# Minibinder design against an Alteromonas STAS/SEC14 domain-containing protein

The target is a STAS/SEC14 domain-containing protein from Alteromonas.

Target sequence: MLFARLKGTWNKEAAVSFAQRFKAQAAPLVERPWGHVVYLDDWDLCSPDMFPVIESLVEWCIDNNLKRAAQIYTPSAMKRQFLDRMVVEEMGDFTRACFDCEEAALAWLESELENLDHK

Starting binder sequence: MTLEEWTEMKLKEYKEKMKEAVKEKDADKAAKIIIDLRFEYYERTGGAAHKKYDEFVEERLRLLEELEQ

Predicted starting complex, target first:
Amino acid sequence: MLFARLKGTWNKEAAVSFAQRFKAQAAPLVERPWGHVVYLDDWDLCSPDMFPVIESLVEWCIDNNLKRAAQIYTPSAMKRQFLDRMVVEEMGDFTRACFDCEEAALAWLESELENLDHK
Amino acid sequence: MTLEEWTEMKLKEYKEKMKEAVKEKDADKAAKIIIDLRFEYYERTGGAAHKKYDEFVEERLRLLEELEQ
Repeated sequence: MLFARLKGTWNKEAAVSFAQRFKAQAAPLVERPWGHVVYLDDWDLCSPDMFPVIESLVEWCIDNNLKRAAQIYTPSAMKRQFLDRMVVEEMGDFTRACFDCEEAALAWLESELENLDHK
Repeated sequence: MTLEEWTEMKLKEYKEKMKEAVKEKDADKAAKIIIDLRFEYYERTGGAAHKKYDEFVEERLRLLEELEQ
């Protein structure tokens, strides 16, 4: 399972650097179904110019066996709508879900990834 | 149409959309409206600095915060 934290207001350069590091960290996981957790409480959103960078990263992850993504943040309409625009909700076996605490997110990921083991 | 004329038209349009979302007390609808404007503005202008646009967005974010309380 891969963990990430987004902090502050992002620009395009920050997104490119994050995507490169994320792919490098995911590389050992891509041979099997994997999940990821992102912490968004300290994320102050971003400008629209970085969305293609993140969309490309999400596409790469799905093409490389990412099956479940858990997004953790205190409820916020802005964050919800940004994420809805930035990350597809479902594609094939991939799906994502939002949580307001780490415990619920981890329990969901463990259950979901366990269910994918017999595919 | 000039950038200034286009921007004025869009701010008027989004002002009306935002009024509707606020009247309905629909925070998700209000948030989507703000985001749609930001993307449309970015697509047209590449994110060019614009005082009236910036002030418009800031004020609408404050309205959204009030809706979520």

All structures and binding outcomes here are computed predictions, not measurements.

## Helix 2 and the helix 1 surface

The first design puts F39K into helix 2 of the binder and is a far poorer predicted binder than the start. F39 lies against the target's P48, F51 and R85, whereas the lysine variant cannot be placed reliably on the target. A positive charge probably suits neither the nonpolar rings nor the neighbouring arginine. The start remains the running best.

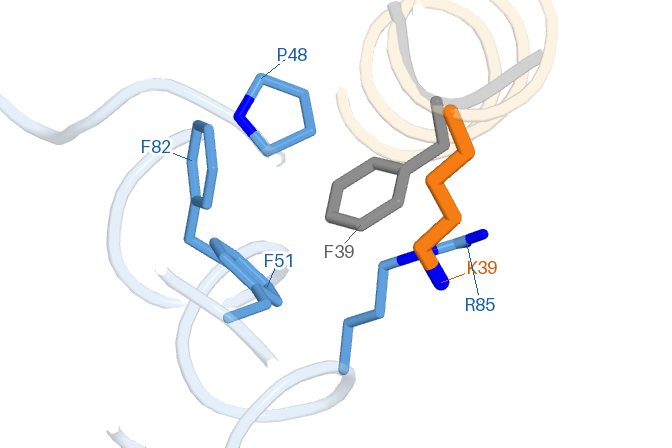
F39K laid onto the earlier pose, with the old side chain gray, the new one orange and target residues P48, F51, F82 and R85 blue. These views use one predicted model apiece and draw its polar contacts as dashes; only those that persist from model to model count as bonds in the text.

L3R, in helix 1, gives a better predicted binder and is carried forward. Neither leucine nor arginine makes a lasting contact with the target here, so the contacts do not explain the gain.

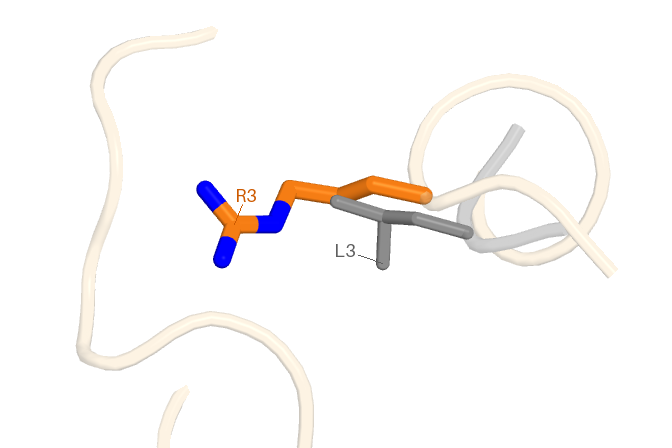
L3R, with no target residue near enough to be drawn.

## The contact face of helices 2 and 3

Together, I35V, R38Y and E68N make a much poorer predicted binder than the running best. V35 keeps isoleucine's contacts with target M78, Q81 and F82 and adds R85, while Y38 settles against target P48 and F82, where arginine only grazed the surface. In helix 3, however, N68 loses glutamate's hydrogen bond to the backbone of target A77, and binder D28 loses its bond to target Q81. The lost bonds may outweigh the added packing, though no single mutation can be blamed.

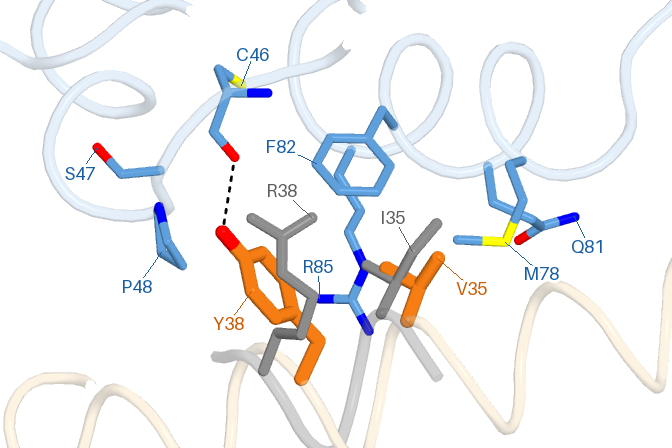
I35V and R38Y near target residues including P48, M78, Q81, F82 and R85.

The design with D36Q, F39Q and E68M is a far poorer predicted binder. It removes a salt bridge to target R85, the aromatic ring against target P48 and F51, and the carboxylate that bonds to target A77. No dependable complex emerges, and any of these losses could be responsible.

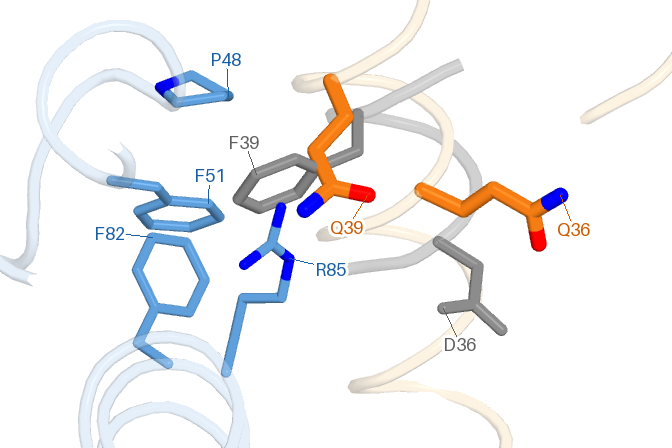
F39Q and D36Q with target P48, F51, F82 and R85.

E68W alone yields a much poorer predicted binder, whose position on the target is uncertain. Glutamate can accept a hydrogen bond from the backbone of target A77. Tryptophan cannot, and its bulk may also be hard to fit there.

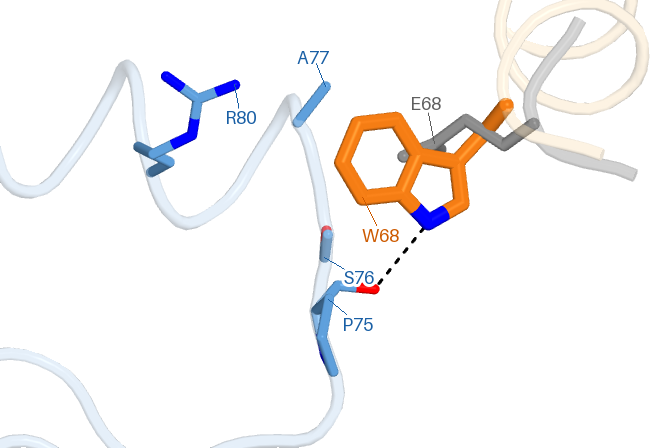
E68W beside target P75, S76, A77 and R80.

With D28Y in helix 2, the design is a far poorer predicted binder. Aspartate forms a salt bridge with target R80 and a hydrogen bond with Q81. Tyrosine rests against both, bonds to Q81 through its backbone and gains a hydrogen bond to target D84. Around target R85, binder I35 gains contact and F39 loses it, while binder K32 makes a backbone hydrogen bond but brings its own positive charge close. The lost salt bridge and this repulsion plausibly cost more than the new contacts return.

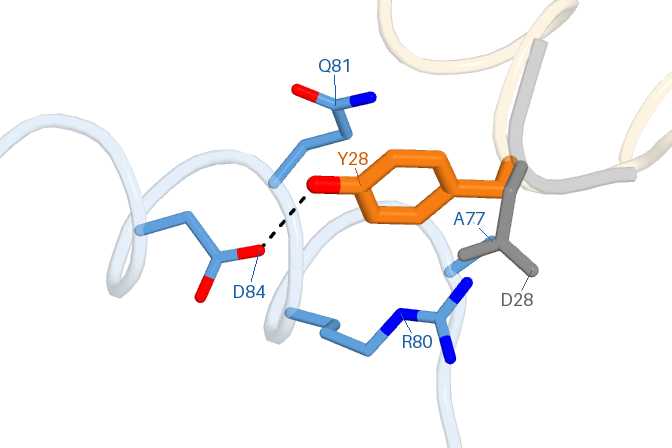
D28Y among target A77, R80, Q81 and D84.

Combining A27S, F39M and L61E produces a much poorer predicted binder, with no trustworthy bound arrangement. Beforehand, A27 only brushes target A77, F39 covers target P48, F51 and R85, and L61 meets target M78. Losing the ring and placing a charge beside methionine are both plausible causes, but this design cannot separate them.

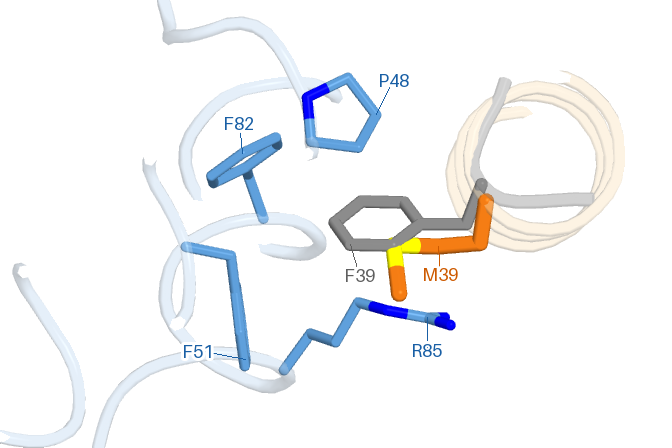
F39M laid onto the earlier pose, with target P48, F51, F82 and R85.

R38L, L61M and R62K together give a better predicted binder. R38 only skims target residues 45 to 48, whereas L38 makes a nonpolar contact with target F82. M61 stays against target M78, as leucine did, and position 62 has no consistent partner before or after. Better hydrophobic packing is a reasonable explanation, although the mutations are not tested separately. All three join L3R in the running best.

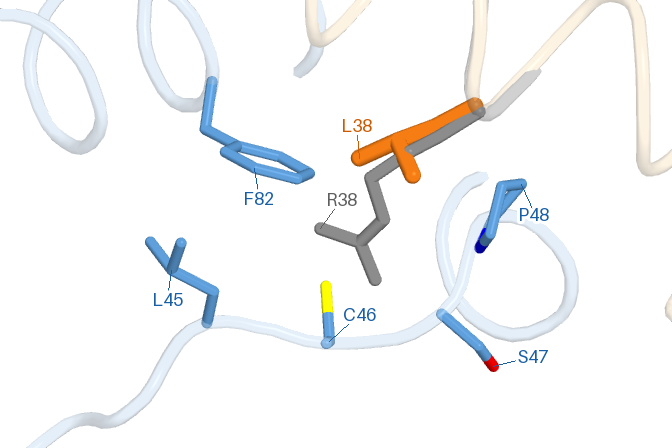
R38L with target L45, C46, S47, P48 and F82.

A31V, in helix 2, makes the design a far poorer predicted binder. Alanine nestles among target A77, M78 and Q81, and with valine the binder finds no reliable placement. The space appears too tight for a branched side chain.

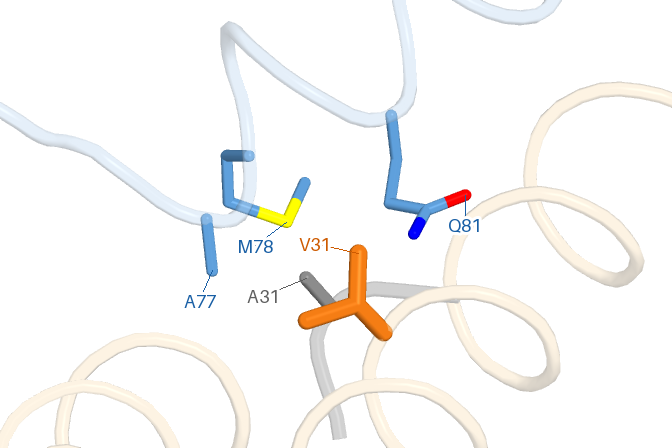
A31V against target A77, M78 and Q81.

## The target surfaces around P48 and A77

The F39L design is a poorer predicted binder than the running best. Leucine holds on to target P48 and F51 but no longer reaches R85. It keeps the nonpolar character of phenylalanine, so the loss probably reflects a smaller side chain without a flat ring to cover the patch.

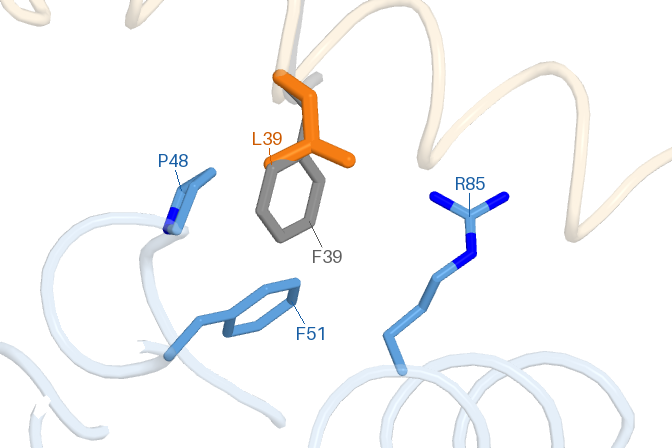
F39L with target P48, F51 and R85.

On its own, E68N results in a much poorer predicted binder. Glutamate's packing and hydrogen bond with target A77 dwindle to a glancing touch. Asparagine can form hydrogen bonds, but it is shorter and uncharged, which suggests that reach, charge or both matter. This mutation could account for much of the earlier drop when it was combined with I35V and R38Y.

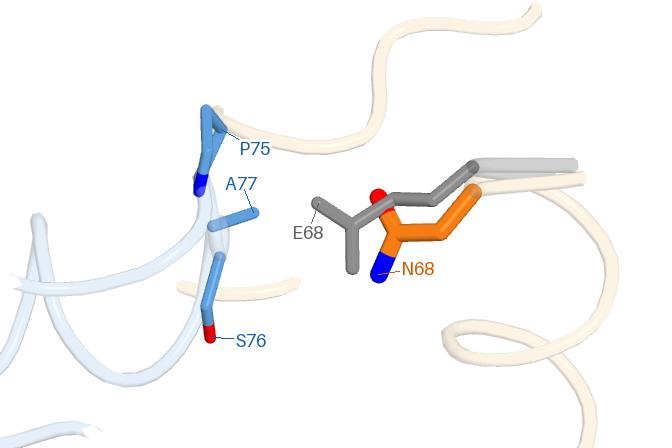
E68N beside target P75, S76 and A77.

D28Y, now made in the running best that carries R38L, L61M and R62K, gives a poorer predicted binder, though the drop is smaller than before. Tyrosine again trades the salt bridge with target R80 for contact with R80 and Q81 and a hydrogen bond to D84. Binder I35 and the like-charged K32 again approach target R85, but this time F39 keeps its contact there. Both backgrounds favor aspartate.

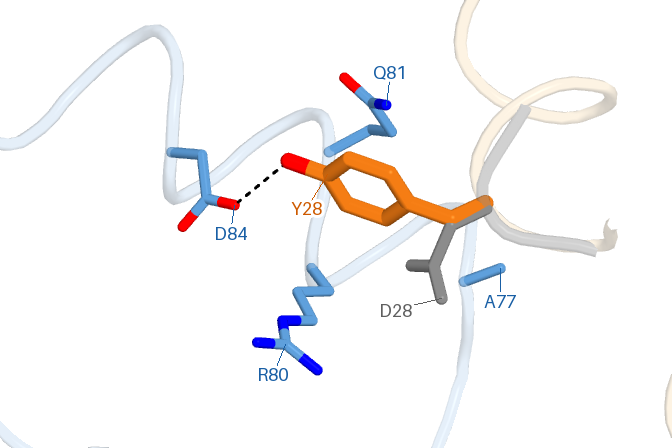
D28Y with target A77, R80, Q81 and D84.

With F39H, the design is a far poorer predicted binder. Of phenylalanine's target partners, histidine retains P48 and loses F51 and R85. The binder also shifts, and its D28 loses the hydrogen bond to target Q81. A ring alone is apparently not enough, as histidine is probably too small and polar for this surface.

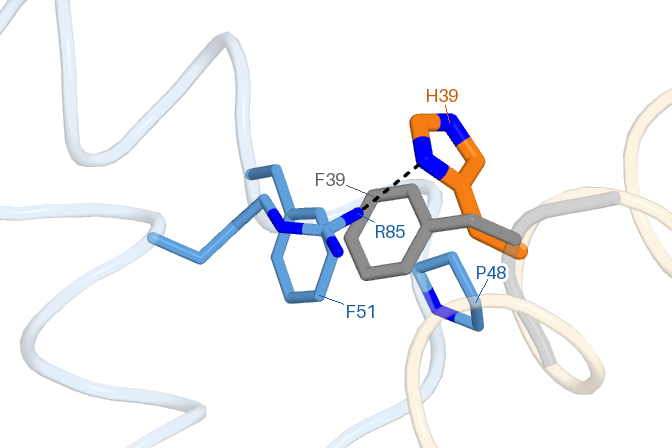
F39H near target P48, F51 and R85.

F39W makes a better predicted binder and enters the running best. Tryptophan keeps target P48 and F51 and extends to P52 in place of R85. Binder I35 now also meets target F51 and R85, while binder D36 gives up its salt bridge to R85. The broader ring seems to cover enough nonpolar surface to make up for that loss, in keeping with the weaker showing of leucine and histidine.

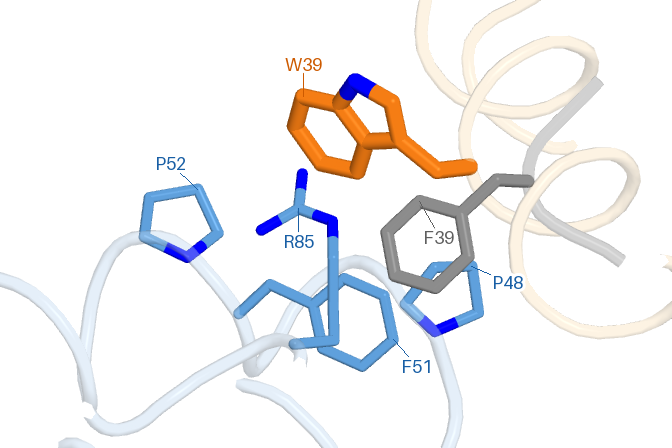
F39W with target P48, F51, P52 and R85.

## The target's P48–D49 edge and the A77 region

The combination of I33T, W39V and Y42F is a poorer predicted binder. Position 33 has no persistent target contact in either form, and F42 meets target P48 and D49 just as tyrosine does. V39 still touches target P48 and F51 but falls short of P52. Elsewhere, binder I34 gains target M78 and I35 loses target R85. The smaller side chain at 39 is the likeliest cause, though it is not isolated here.

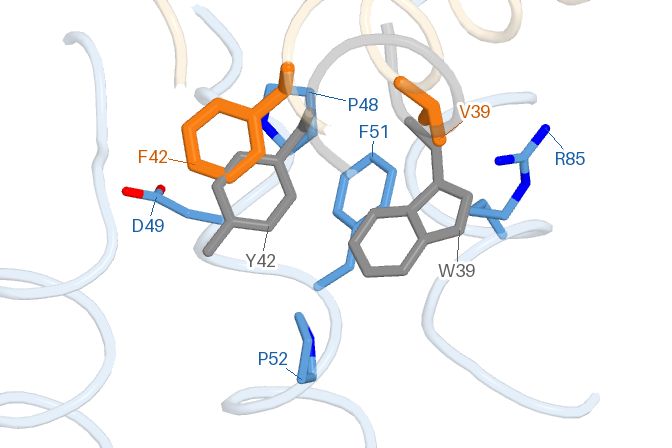
W39V and Y42F with target P48, D49, F51, P52 and R85.

Y42D, in helix 2, leaves the design a much poorer predicted binder. Tyrosine spans target P48 and D49, but aspartate touches only P48, and binder W39 slips off target P52. New contacts from binder I34 to target M78 and from L38 to target F82 do not compensate, nor does the restored salt bridge from D36 to target R85. The likely trouble is that a negative charge replaces a ring beside the acidic D49.

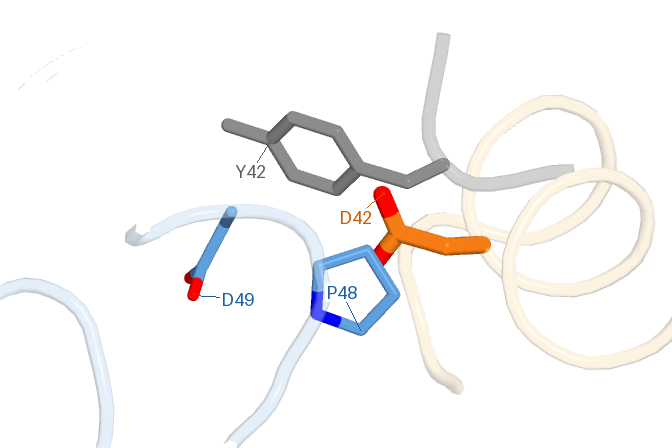
Y42D next to target P48 and D49.

The E68L design is a far poorer predicted binder. Leucine has only marginal contact with target A77, and its side chain cannot replace glutamate's hydrogen bond. Binder I35 also loses target M78. As with tryptophan, hydrophobic bulk seems no substitute for the polar link.

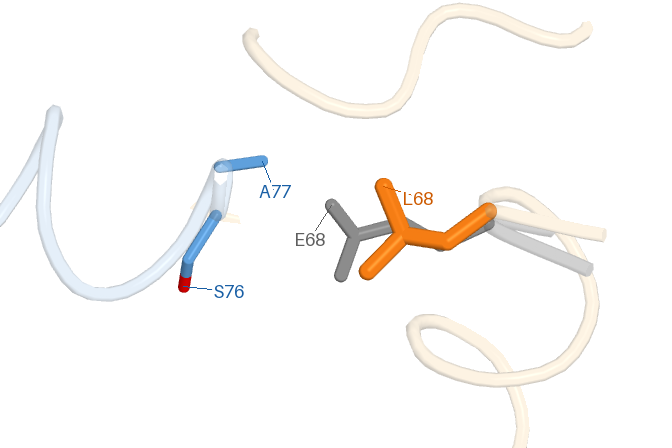
E68L beside target S76 and A77.

A31N gives a much poorer predicted binder, for which no convincing complex is found. Asparagine is both larger and more polar than the alanine tucked against target A77, M78 and Q81. Since nonpolar valine fares similarly, size is the simplest shared explanation.

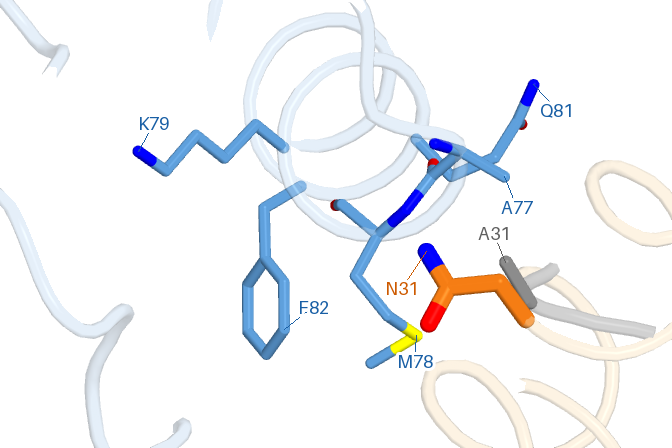
A31N laid onto the earlier pose, with target A77, M78, K79, Q81 and F82.

With Y42H, the design is about as good a predicted binder as the running best, which keeps Y42. Histidine preserves the contacts with target P48 and D49. Set against the aspartate result, this suggests that a ring matters more here than tyrosine's hydroxyl, and that position 42 accepts a polar ring more readily than position 39.

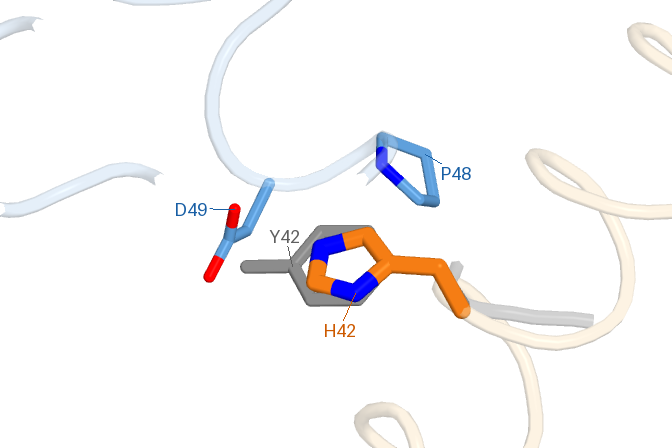
Y42H next to target P48 and D49.

## The whole interface

The best design overall carries L3R, R38L, F39W, L61M and R62K. It is a far better predicted binder than the start, and its interface is modelled with confidence.

Final binder sequence: MTREEWTEMKLKEYKEKMKEAVKEKDADKAAKIIIDLLWEYYERTGGAAHKKYDEFVEERMKLLEELEQ

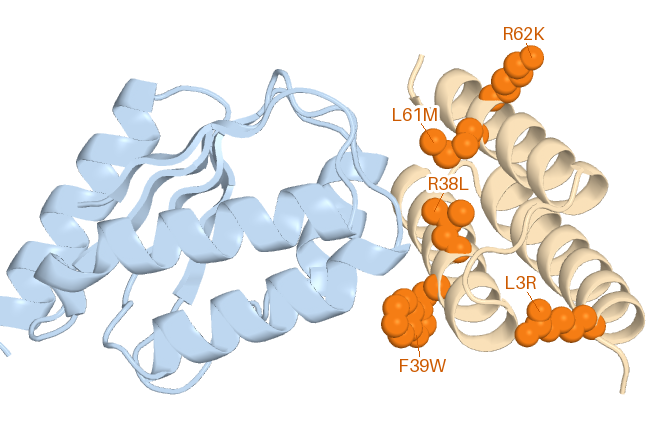
The final complex, with the target pale blue, the binder pale orange and side chains that differ from the start as orange spheres.

The predictions favor a hydrophobic centre on binder helix 2. Position 39 does best with a large aromatic side chain over target P48, F51 and P52: tryptophan beats phenylalanine, leucine is poorer, and histidine and lysine are far poorer. Nearby, binder I35 lies against target F51, M78, Q81, F82 and R85, and L38 meets target P48 in the final complex. From helix 3, M61 and L64 cover target M78. None of these four supporting positions is varied alone, so their preferences are less certain. Binder position 31 favors a side chain as small as alanine, and position 42 a ring such as tyrosine or histidine.

Around this centre, the predictions favor two acidic binder residues: D28, paired with target R80 and Q81, and E68, bonded to the backbone of target A77. The salt bridge from binder D36 to target R85 appears dispensable once W39 is present. The changes predicted to weaken binding are added bulk at 31, a smaller or polar side chain at 39, aspartate at 42 beside target D49, and every tested replacement of D28 or E68, even one that makes more contacts.